Scientist: The target is an arthropod NTF2-related export protein. Its site, largely helical, mixes hydrophobic side chains with amides and charges. How can a binder cover the greasy parts without stranding polar groups away from water?

The target sequence is MSLNPQYEEIGKGFVQQYYAIFDDPVNRENVVHFYSATDSFMTFEGRQIQGAPKILEKVQSLSFQKISIVITTVDSQPTFDGGVLISVLGRLKCDDDPPHSFSQIFLLKPNGGSFLVAHDIFRLNIHNSA

The starting minibinder, 67 residues long, is MTREELKKLLKEGKAKRIKDYIYYYDPDGDHYYQLFFVGEKDDSVFLPFDIKIKKNIEKIIEKIKKQ

The predicted pose of the binder on its target:
């Protein structure tokens, strides 16, 4: 029940791993190994997805062949239970489409000497407001 | 895997280090590389993200090198 003093490097290391894996279409589905069947919750463009098997289905449903991700900002905060809250801003380019800005939030929860992604919120930064 | 086990694999040449990461192919495991985050300096951080990577580990490592 204490703050992890290494939250900054943990957040950096996680983000580097996650997107390097996701960018590679052969390994993209292996991001599922960051998640848990029971303790992971993803919100993807407003749709709620719970558990690693359904998160895998979501990742597998993505149709693009190539992705190029440029991370512009990563902010990390330690949580009271020894986890790490991570806010990511970036741009992604899928196949030959124009780049899109995105935001993603991860909450890493301690699990057996490592971490799992307990929460994952992904949004393209497309605003319908005036 | 413990910190001591991973350091032993490094000394034996069975694991390799790239920047903040160490990777290892377990000969007794599935068809995966294990990738560990260890921080920018030796002993600065040792929090293994126990992530399994299918083949094409070289592409993953190349992307990490560019970050």
């Amino acid at each position: 029940m204490s703050l992890n003093p290494q939250y900054e490097e943990i957040g950096k290391g996680f983000v580097q791993q996650y997107y390097a894996i996701f960018d590679d279409p052969v390994n993209r589905e292996n991001v599922v190994h960051f998640y848990s069947a029971t303790d992971s919750f993803m919100t993807f463009e407003g749709r709620q997805i719970q558990g690693a098997p359904k998160i895998l289905e979501k990742v597998q449903s993505l149709s693009f062949q190539k992705i190029s991700i440029v991370i512009t900002t990563v902010d990390s905060q330690p949580t009271f239970d020894g986890g790490v809250l991570i806010s990511v801003l970036g741009r992604l380019k899928c196949d030959d489409d124009p780049p899109h800005s995105f935001s993603q939030i991860f909450l890493l929860k301690p699990n057996g000497g490592s971490f799992l992604v307990a929460h994952d919120i992904f949004r393209l930064n497309i605003h319908n407001s005036a | 895997m413990t910190r001591e086990e991973l350091k032993k694999l490094l000394k034996e040449g069975k694991a390799k280090r790239i920047k903040d990461y160490i990777y290892y192919y377990d000969p007794d495991g599935d068809h995966y590389y294990q990738l560990f985050f260890v921080g920018e300096k030796d002993d600065s951080v040792f929090l293994p993200f126990d992530i399994k990577i299918k083949k094409n580990i070289e592409k993953i490592i190349e992307k990490i090198k560019k970050q």

Colleague: We have only predictions to go on, since every structure and outcome here is computed and no binder has been made or assayed. Each variant puts mutations into the binder, starting from the best design so far.

Scientist: What do Y21N and H31E do?

Colleague: Their predicted effect is negative. The binder's loop residue Tyr21 lies against target Gly13, Gln16 and Gln17, hydrogen bonding to the first two, while strand residue His31 has no stable contact. Asparagine may be too short to substitute, but the variant cannot be placed reliably, so its contacts are unknown.

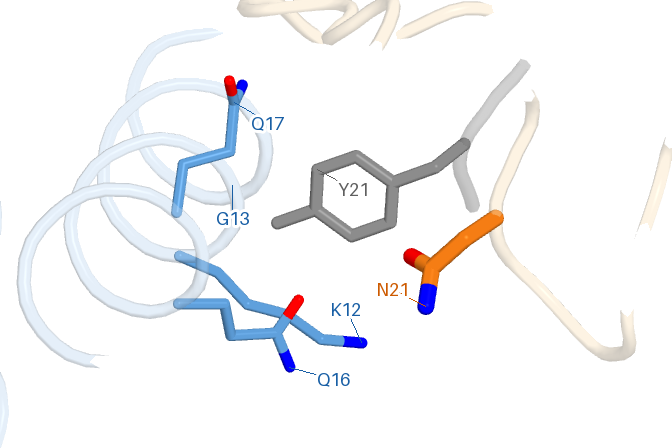
Y21N is overlaid on the earlier pose, with the old side chain gray, the new one orange, and target Lys12, Gly13, Gln16 and Gln17 blue. The close-ups each come from a single predicted structure, whose polar contacts are dashed; only those that persist from model to model count as bonds in the text.

Scientist: And Y21H with Y33L and Q34V?

Colleague: Also negative, with no dependable model of the complex. Of these binder residues, only Tyr21 consistently touches the target. Strand positions 33 and 34 could act through the fold, so no single mutation takes the blame.

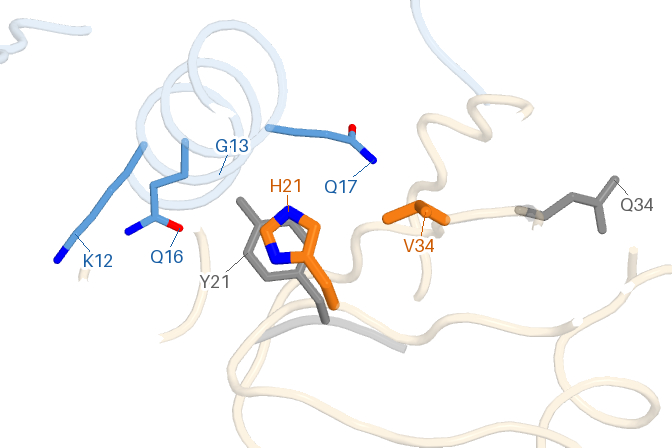
Y21H and Q34V are shown with target Lys12, Gly13, Gln16 and Gln17.

Scientist: What about P48L, F49Q and I53T?

Colleague: The prediction is negative. Binder Phe49, in a loop, rests on target Phe14, Leu108 and Phe115. In the flanking strands, Pro48 makes a backbone hydrogen bond to target Ser114, and Ile53 grazes the surface. The new pose is uncertain, but polar glutamine plausibly suits that hydrophobic patch poorly.

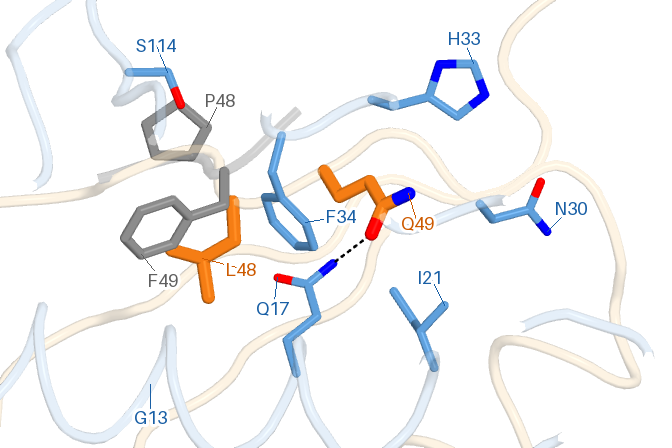
F49Q and P48L appear with target residues including Gln17, Phe34 and Ser114.

Scientist: How do Y21K and P48A fare?

Colleague: They have a negative predicted effect and leave the binding arrangement unresolved. Lysine lacks the flat ring that covers target Gly13, and alanine removes proline's backbone restraint beside target Ser114. Either could matter.

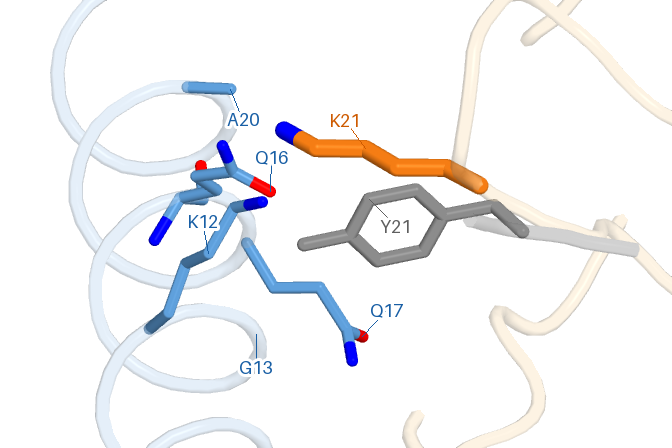
Y21K is laid onto the earlier pose near target Lys12, Gly13, Gln16 and Gln17.

Scientist: Suppose we combine F49E, K52I and K54Q.

Colleague: That comes out negative, without a trustworthy pose. Glutamate would bring a charge to the hydrophobic patch under binder Phe49, probably at a high cost in lost hydration. However, binder Lys52 brushes target Asn30 and His33, and Lys54 has a backbone hydrogen bond to target Asn27, so their replacements may contribute.

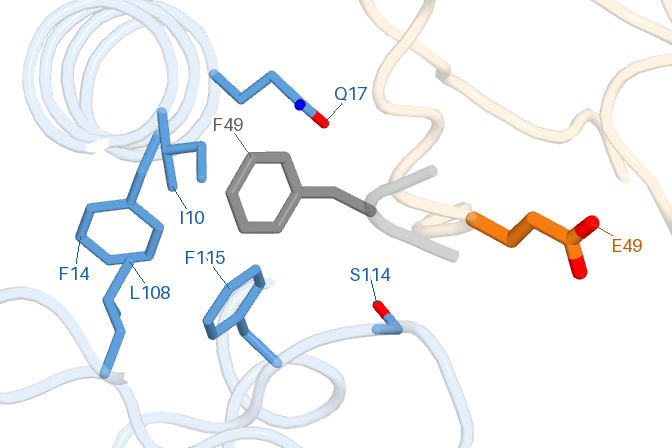
F49E is superimposed on the earlier pose beside target Phe14, Leu108 and Phe115.

Scientist: What happens with F37L, D50Q and K55E?

Colleague: The computed effect is negative, and the new contacts are uncertain. Binder Phe37 reaches from a strand to target Glu9 and Gly13, which leucine may cover less well. In the binder's loops, Asp50 has no regular partner, while Lys55 bonds through the backbone to target Asn27. Glutamate there might be repelled by target Asp24.

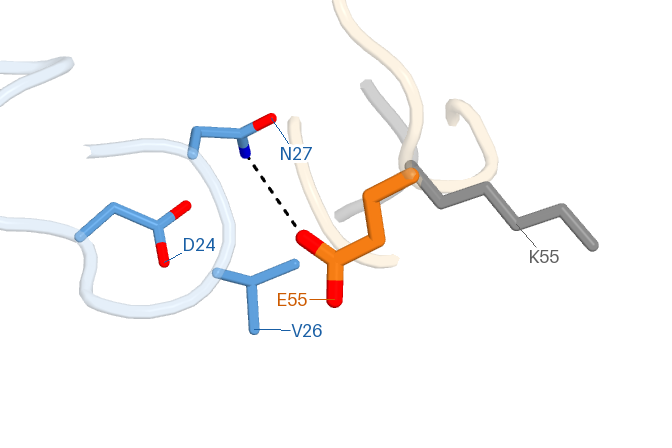
K55E is shown with target Asp24, Val26 and Asn27.

Scientist: And D26K, H31Y and Y33L?

Colleague: Here the predicted effect is positive, and this becomes the best design so far. None of the three old side chains holds a contact, but the new Leu33 meets target Gln17. Binder Leu35 gains target Gly13, binder Phe37 gains target Ile10, and the backbone bond to target Gln6 passes from binder Ser44 to Val38. Leucine may let the strand settle against the helix, though Y33L also occurs in an earlier losing variant and is never isolated.

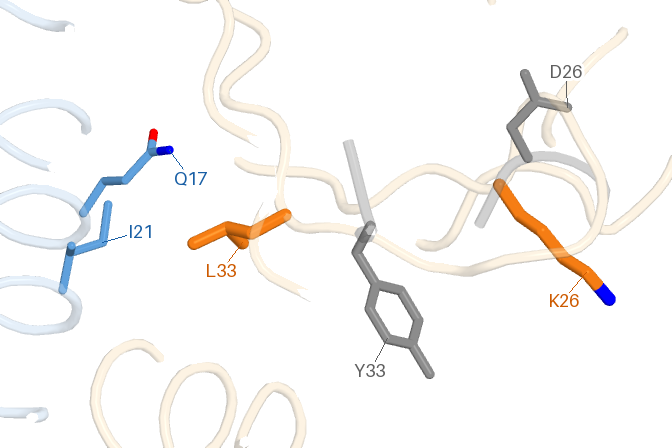
Y33L and D26K appear with target Gln17 and Ile21, the old binder laid onto the new pose.

Scientist: From that design, what do F37W and K63G do?

Colleague: Their effect is strongly negative in the prediction, with no credible pose. Tryptophan may be too bulky where Phe37 meets target Glu9, Ile10 and Gly13. Glycine removes binder Lys63's salt bridge to target Asp23 and its packing against target Ala20, and could also loosen the binder's helix.

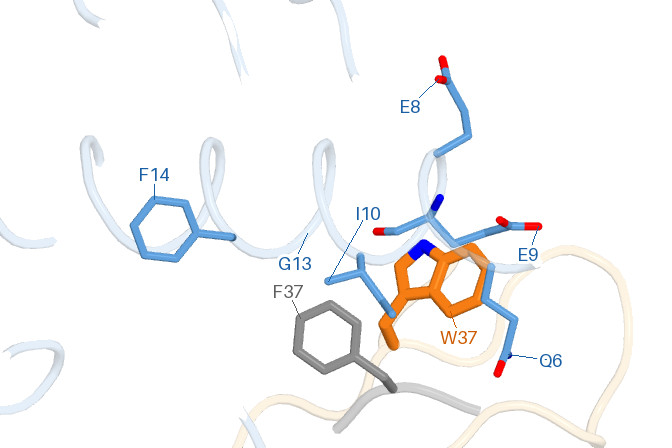
F37W is overlaid on the earlier pose near target Glu9, Ile10 and Gly13.

Scientist: How about F49Y, I51F and K59R?

Colleague: Strongly negative, and the complex is poorly defined. Binder Phe49 now sits against target Phe34 and Phe115, and strand residue Ile51 against target His33 and Phe34. Enlarging both neighbors may crowd this patch. The helical Lys59 only skims target Asp24.

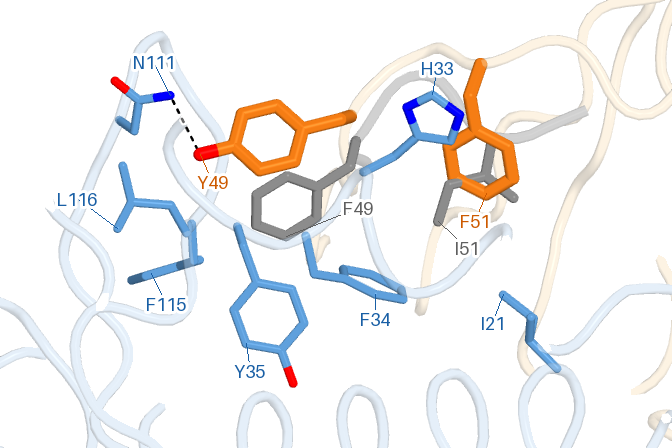
F49Y and I51F are drawn with target residues including His33, Phe34 and Phe115.

Scientist: What comes of K41I with I64Y?

Colleague: A large negative effect is predicted. Binder Lys41, in a loop, has no persistent contact, whereas helical Ile64 fits against target Gln16 and Ala20. Tyrosine may not fit that space, though there is no reliable pose to confirm it.

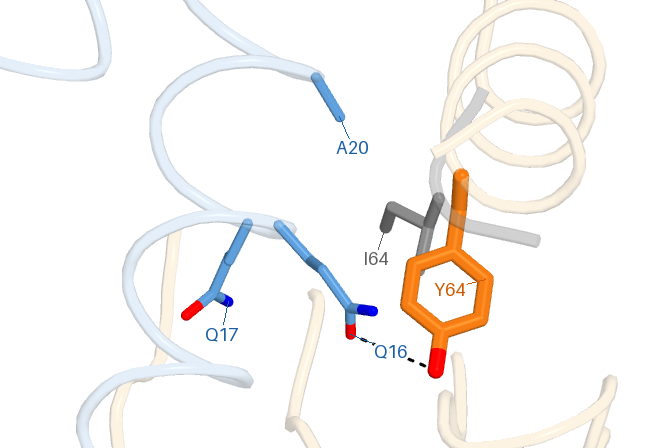
I64Y is shown beside target Gln16, Gln17 and Ala20.

Scientist: And F37Y with F46L?

Colleague: Again strongly negative, with the placement unresolved. Tyrosine adds a hydroxyl that might be buried without a partner near target Ile10 and Gly13. Leucine also removes the ring that binder strand residue Phe46 lays against target Phe115, so the cause is ambiguous.

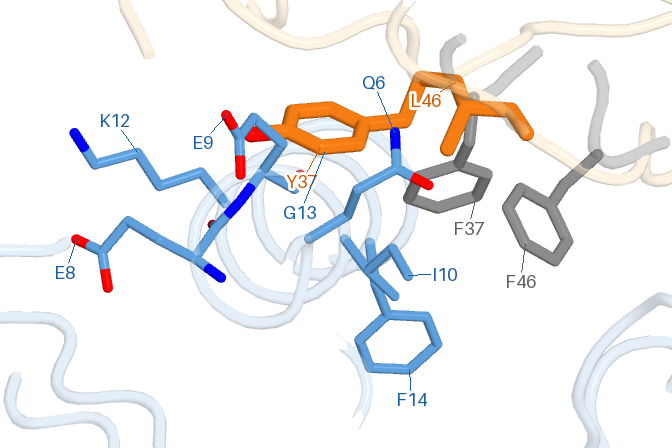
F37Y and F46L are laid onto the earlier pose with target Gln6, Glu9, Ile10 and Gly13.

Scientist: What about L33N and F37V?

Colleague: The pair has a sharply negative predicted effect. Asparagine makes the side chain facing target Gln17 polar, and valine probably cannot span target Glu9, Ile10 and Gly13 as phenylalanine does. Both are inferences from the old contacts, as no clear new arrangement emerges.

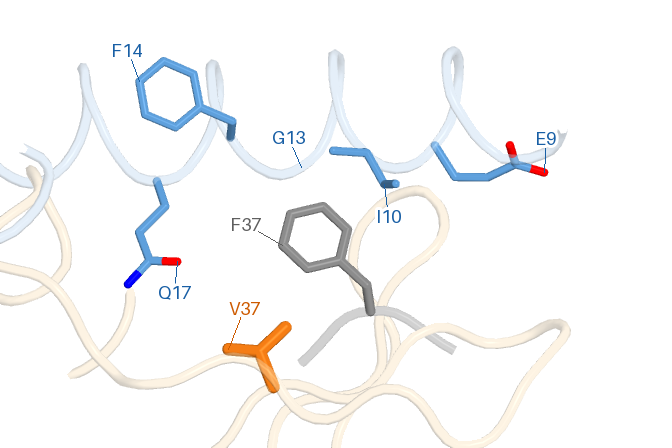
F37V is superimposed on the earlier pose near target Glu9, Ile10 and Gly13.

Scientist: How do P48R, I51L and K55V compare?

Colleague: They are strongly negative too, with no convincing pose. Leucine branches differently from isoleucine and may fit target His33 and Phe34 less well. But arginine also adds charge near target Ser114, and valine may constrain the binder loop touching target Val26 and Asn27.

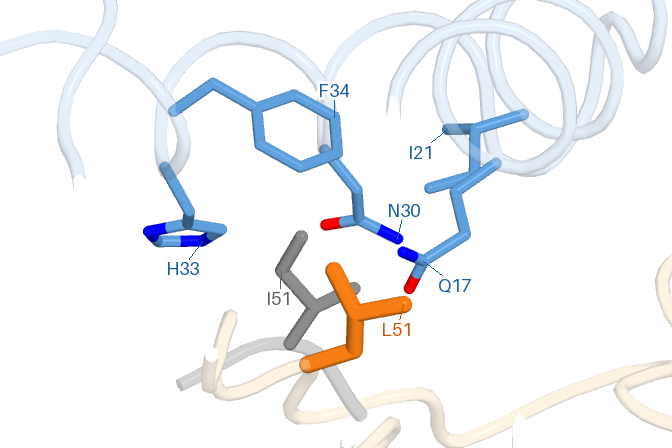
I51L appears with target Ile21, Asn30, His33 and Phe34.

Scientist: Suppose we combine Y21H, F36L and P48V.

Colleague: The prediction is positive, and all three carry forward. Where binder Pro48 only grazes target Ser114, Val48 makes a backbone hydrogen bond to it and contacts target Phe115. Valine favors strands and has the backbone NH that proline lacks, which may help. Binder His21 keeps target Glu9 but gives up Lys12 and Gly13, while strand position 36 stays out of contact. Y21H is thus tolerated here, though no mutation earns sole credit.

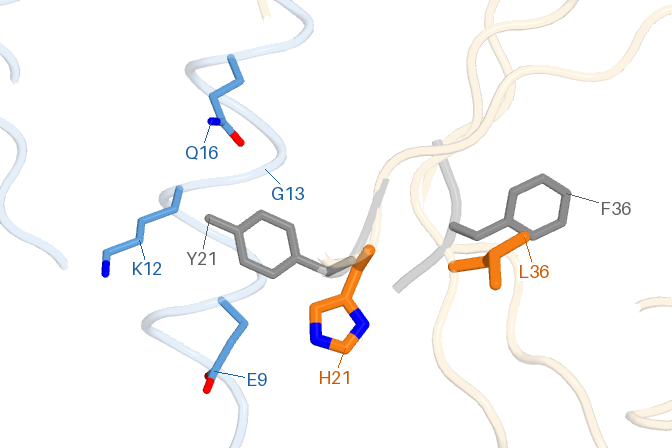
Y21H and F36L are shown with target Glu9, Lys12, Gly13 and Gln16.

Scientist: What do L10I and A15V do?

Colleague: Their computed effect is positive, so both join the best design so far. Neither binder position, 10 in a helix or 15 in a loop, engages the target before or after, and binder Leu33 loses a backbone hydrogen bond to target Gln17. The contacts do not explain this gain.

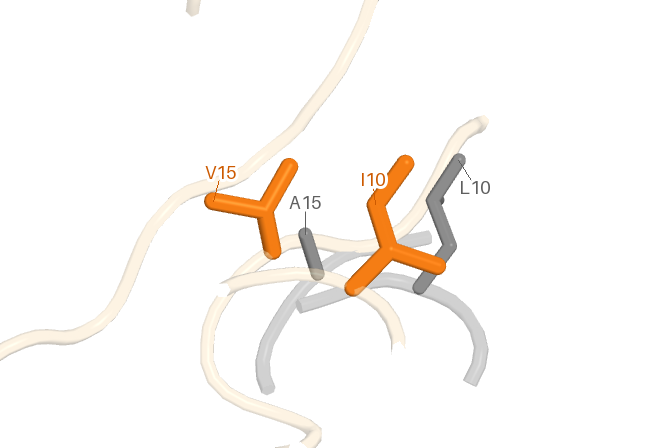
L10I and A15V are shown with no target residue close enough to draw.

Scientist: And F49Y with K52R?

Colleague: That comes out negative. Binder Tyr49 keeps target Phe14 and Phe34 and hydrogen bonds to Gln17, but loses Leu108 and Phe115. The hydroxyl may draw the ring away from its hydrophobic seat. Binder Arg52 also loses the backbone bond that Lys52 makes to target Asn30, so either mutation could be responsible.

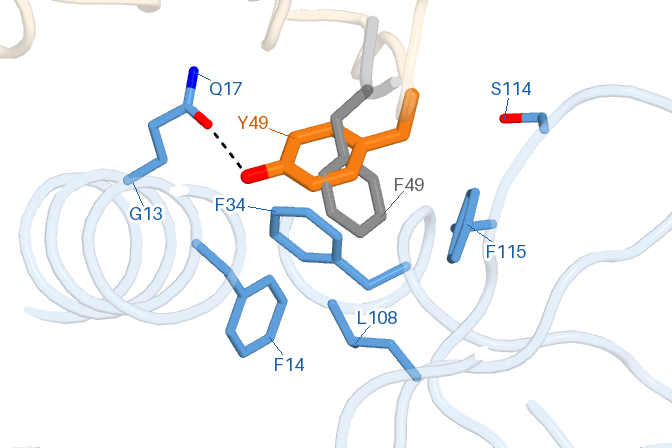
F49Y is drawn among target Phe14, Gln17, Phe34, Leu108 and Phe115.

Scientist: What happens with L47G and K55G?

Colleague: The predicted effect is positive, and both are kept. Strand position 47 only brushes target Gly113 either way, and Gly55 retains just a light touch on target Val26 and Asn27. The backbone bond to target Ser114 shifts from binder Val48 to Phe49, while binder Leu35 gains target Gln17 and binder Ile53 gains target Asn30. Glycine's flexibility may let neighbors settle, despite a lost salt bridge between binder Asp20 and target Lys12.

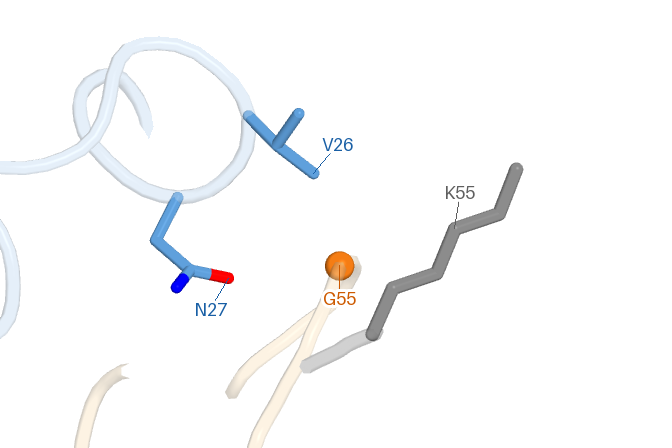
K55G appears beside target Val26 and Asn27.

Scientist: Which design is best overall?

Colleague: That one, which is predicted to be far better than the start and has a confidently modelled interface. It carries L10I, A15V, Y21H, D26K, H31Y, Y33L, F36L, L47G, P48V and K55G.

Its sequence is MTREELKKLIKEGKVKRIKDHIYYYKPDGDYYLQLLFVGEKDDSVFGVFDIKIKGNIEKIIEKIKKQ

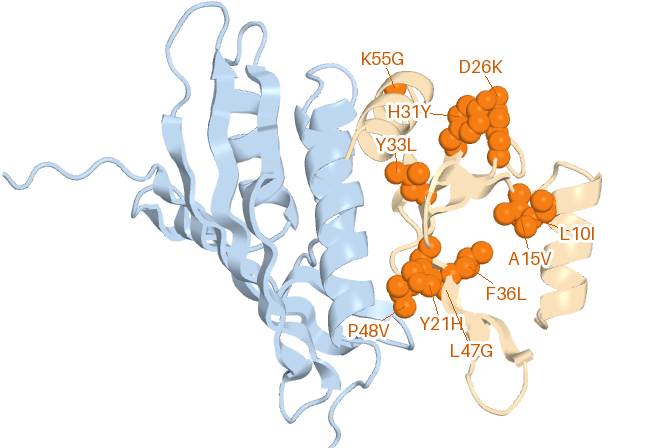
The final complex shows the target in pale blue and the binder in pale orange, with side chains that differ from the start as orange spheres.

Scientist: So what does this target want from a binder?

Colleague: The predictions favor closely fitted hydrophobic side chains. Binder Phe49 covers target Phe14, Phe34, Leu108 and Phe115, Phe37 lies along target Gln6, Glu9 and Ile10, and Ile51 meets target His33 and Phe34. Aliphatic residues at binder positions 33, 35, 48, 53, 60 and 64 extend that surface. Around it, binder Lys59 and Lys63 pair with target Asp24 and Asp23, and backbone hydrogen bonds reach target Asn27, Asn30 and Ser114.

The predictions disfavor variants that put polar or charged groups at binder position 49, replace Phe37 or Ile51, remove Lys63 or enlarge Ile64. Those mutations always come with others, so each warning is an inference from the pattern.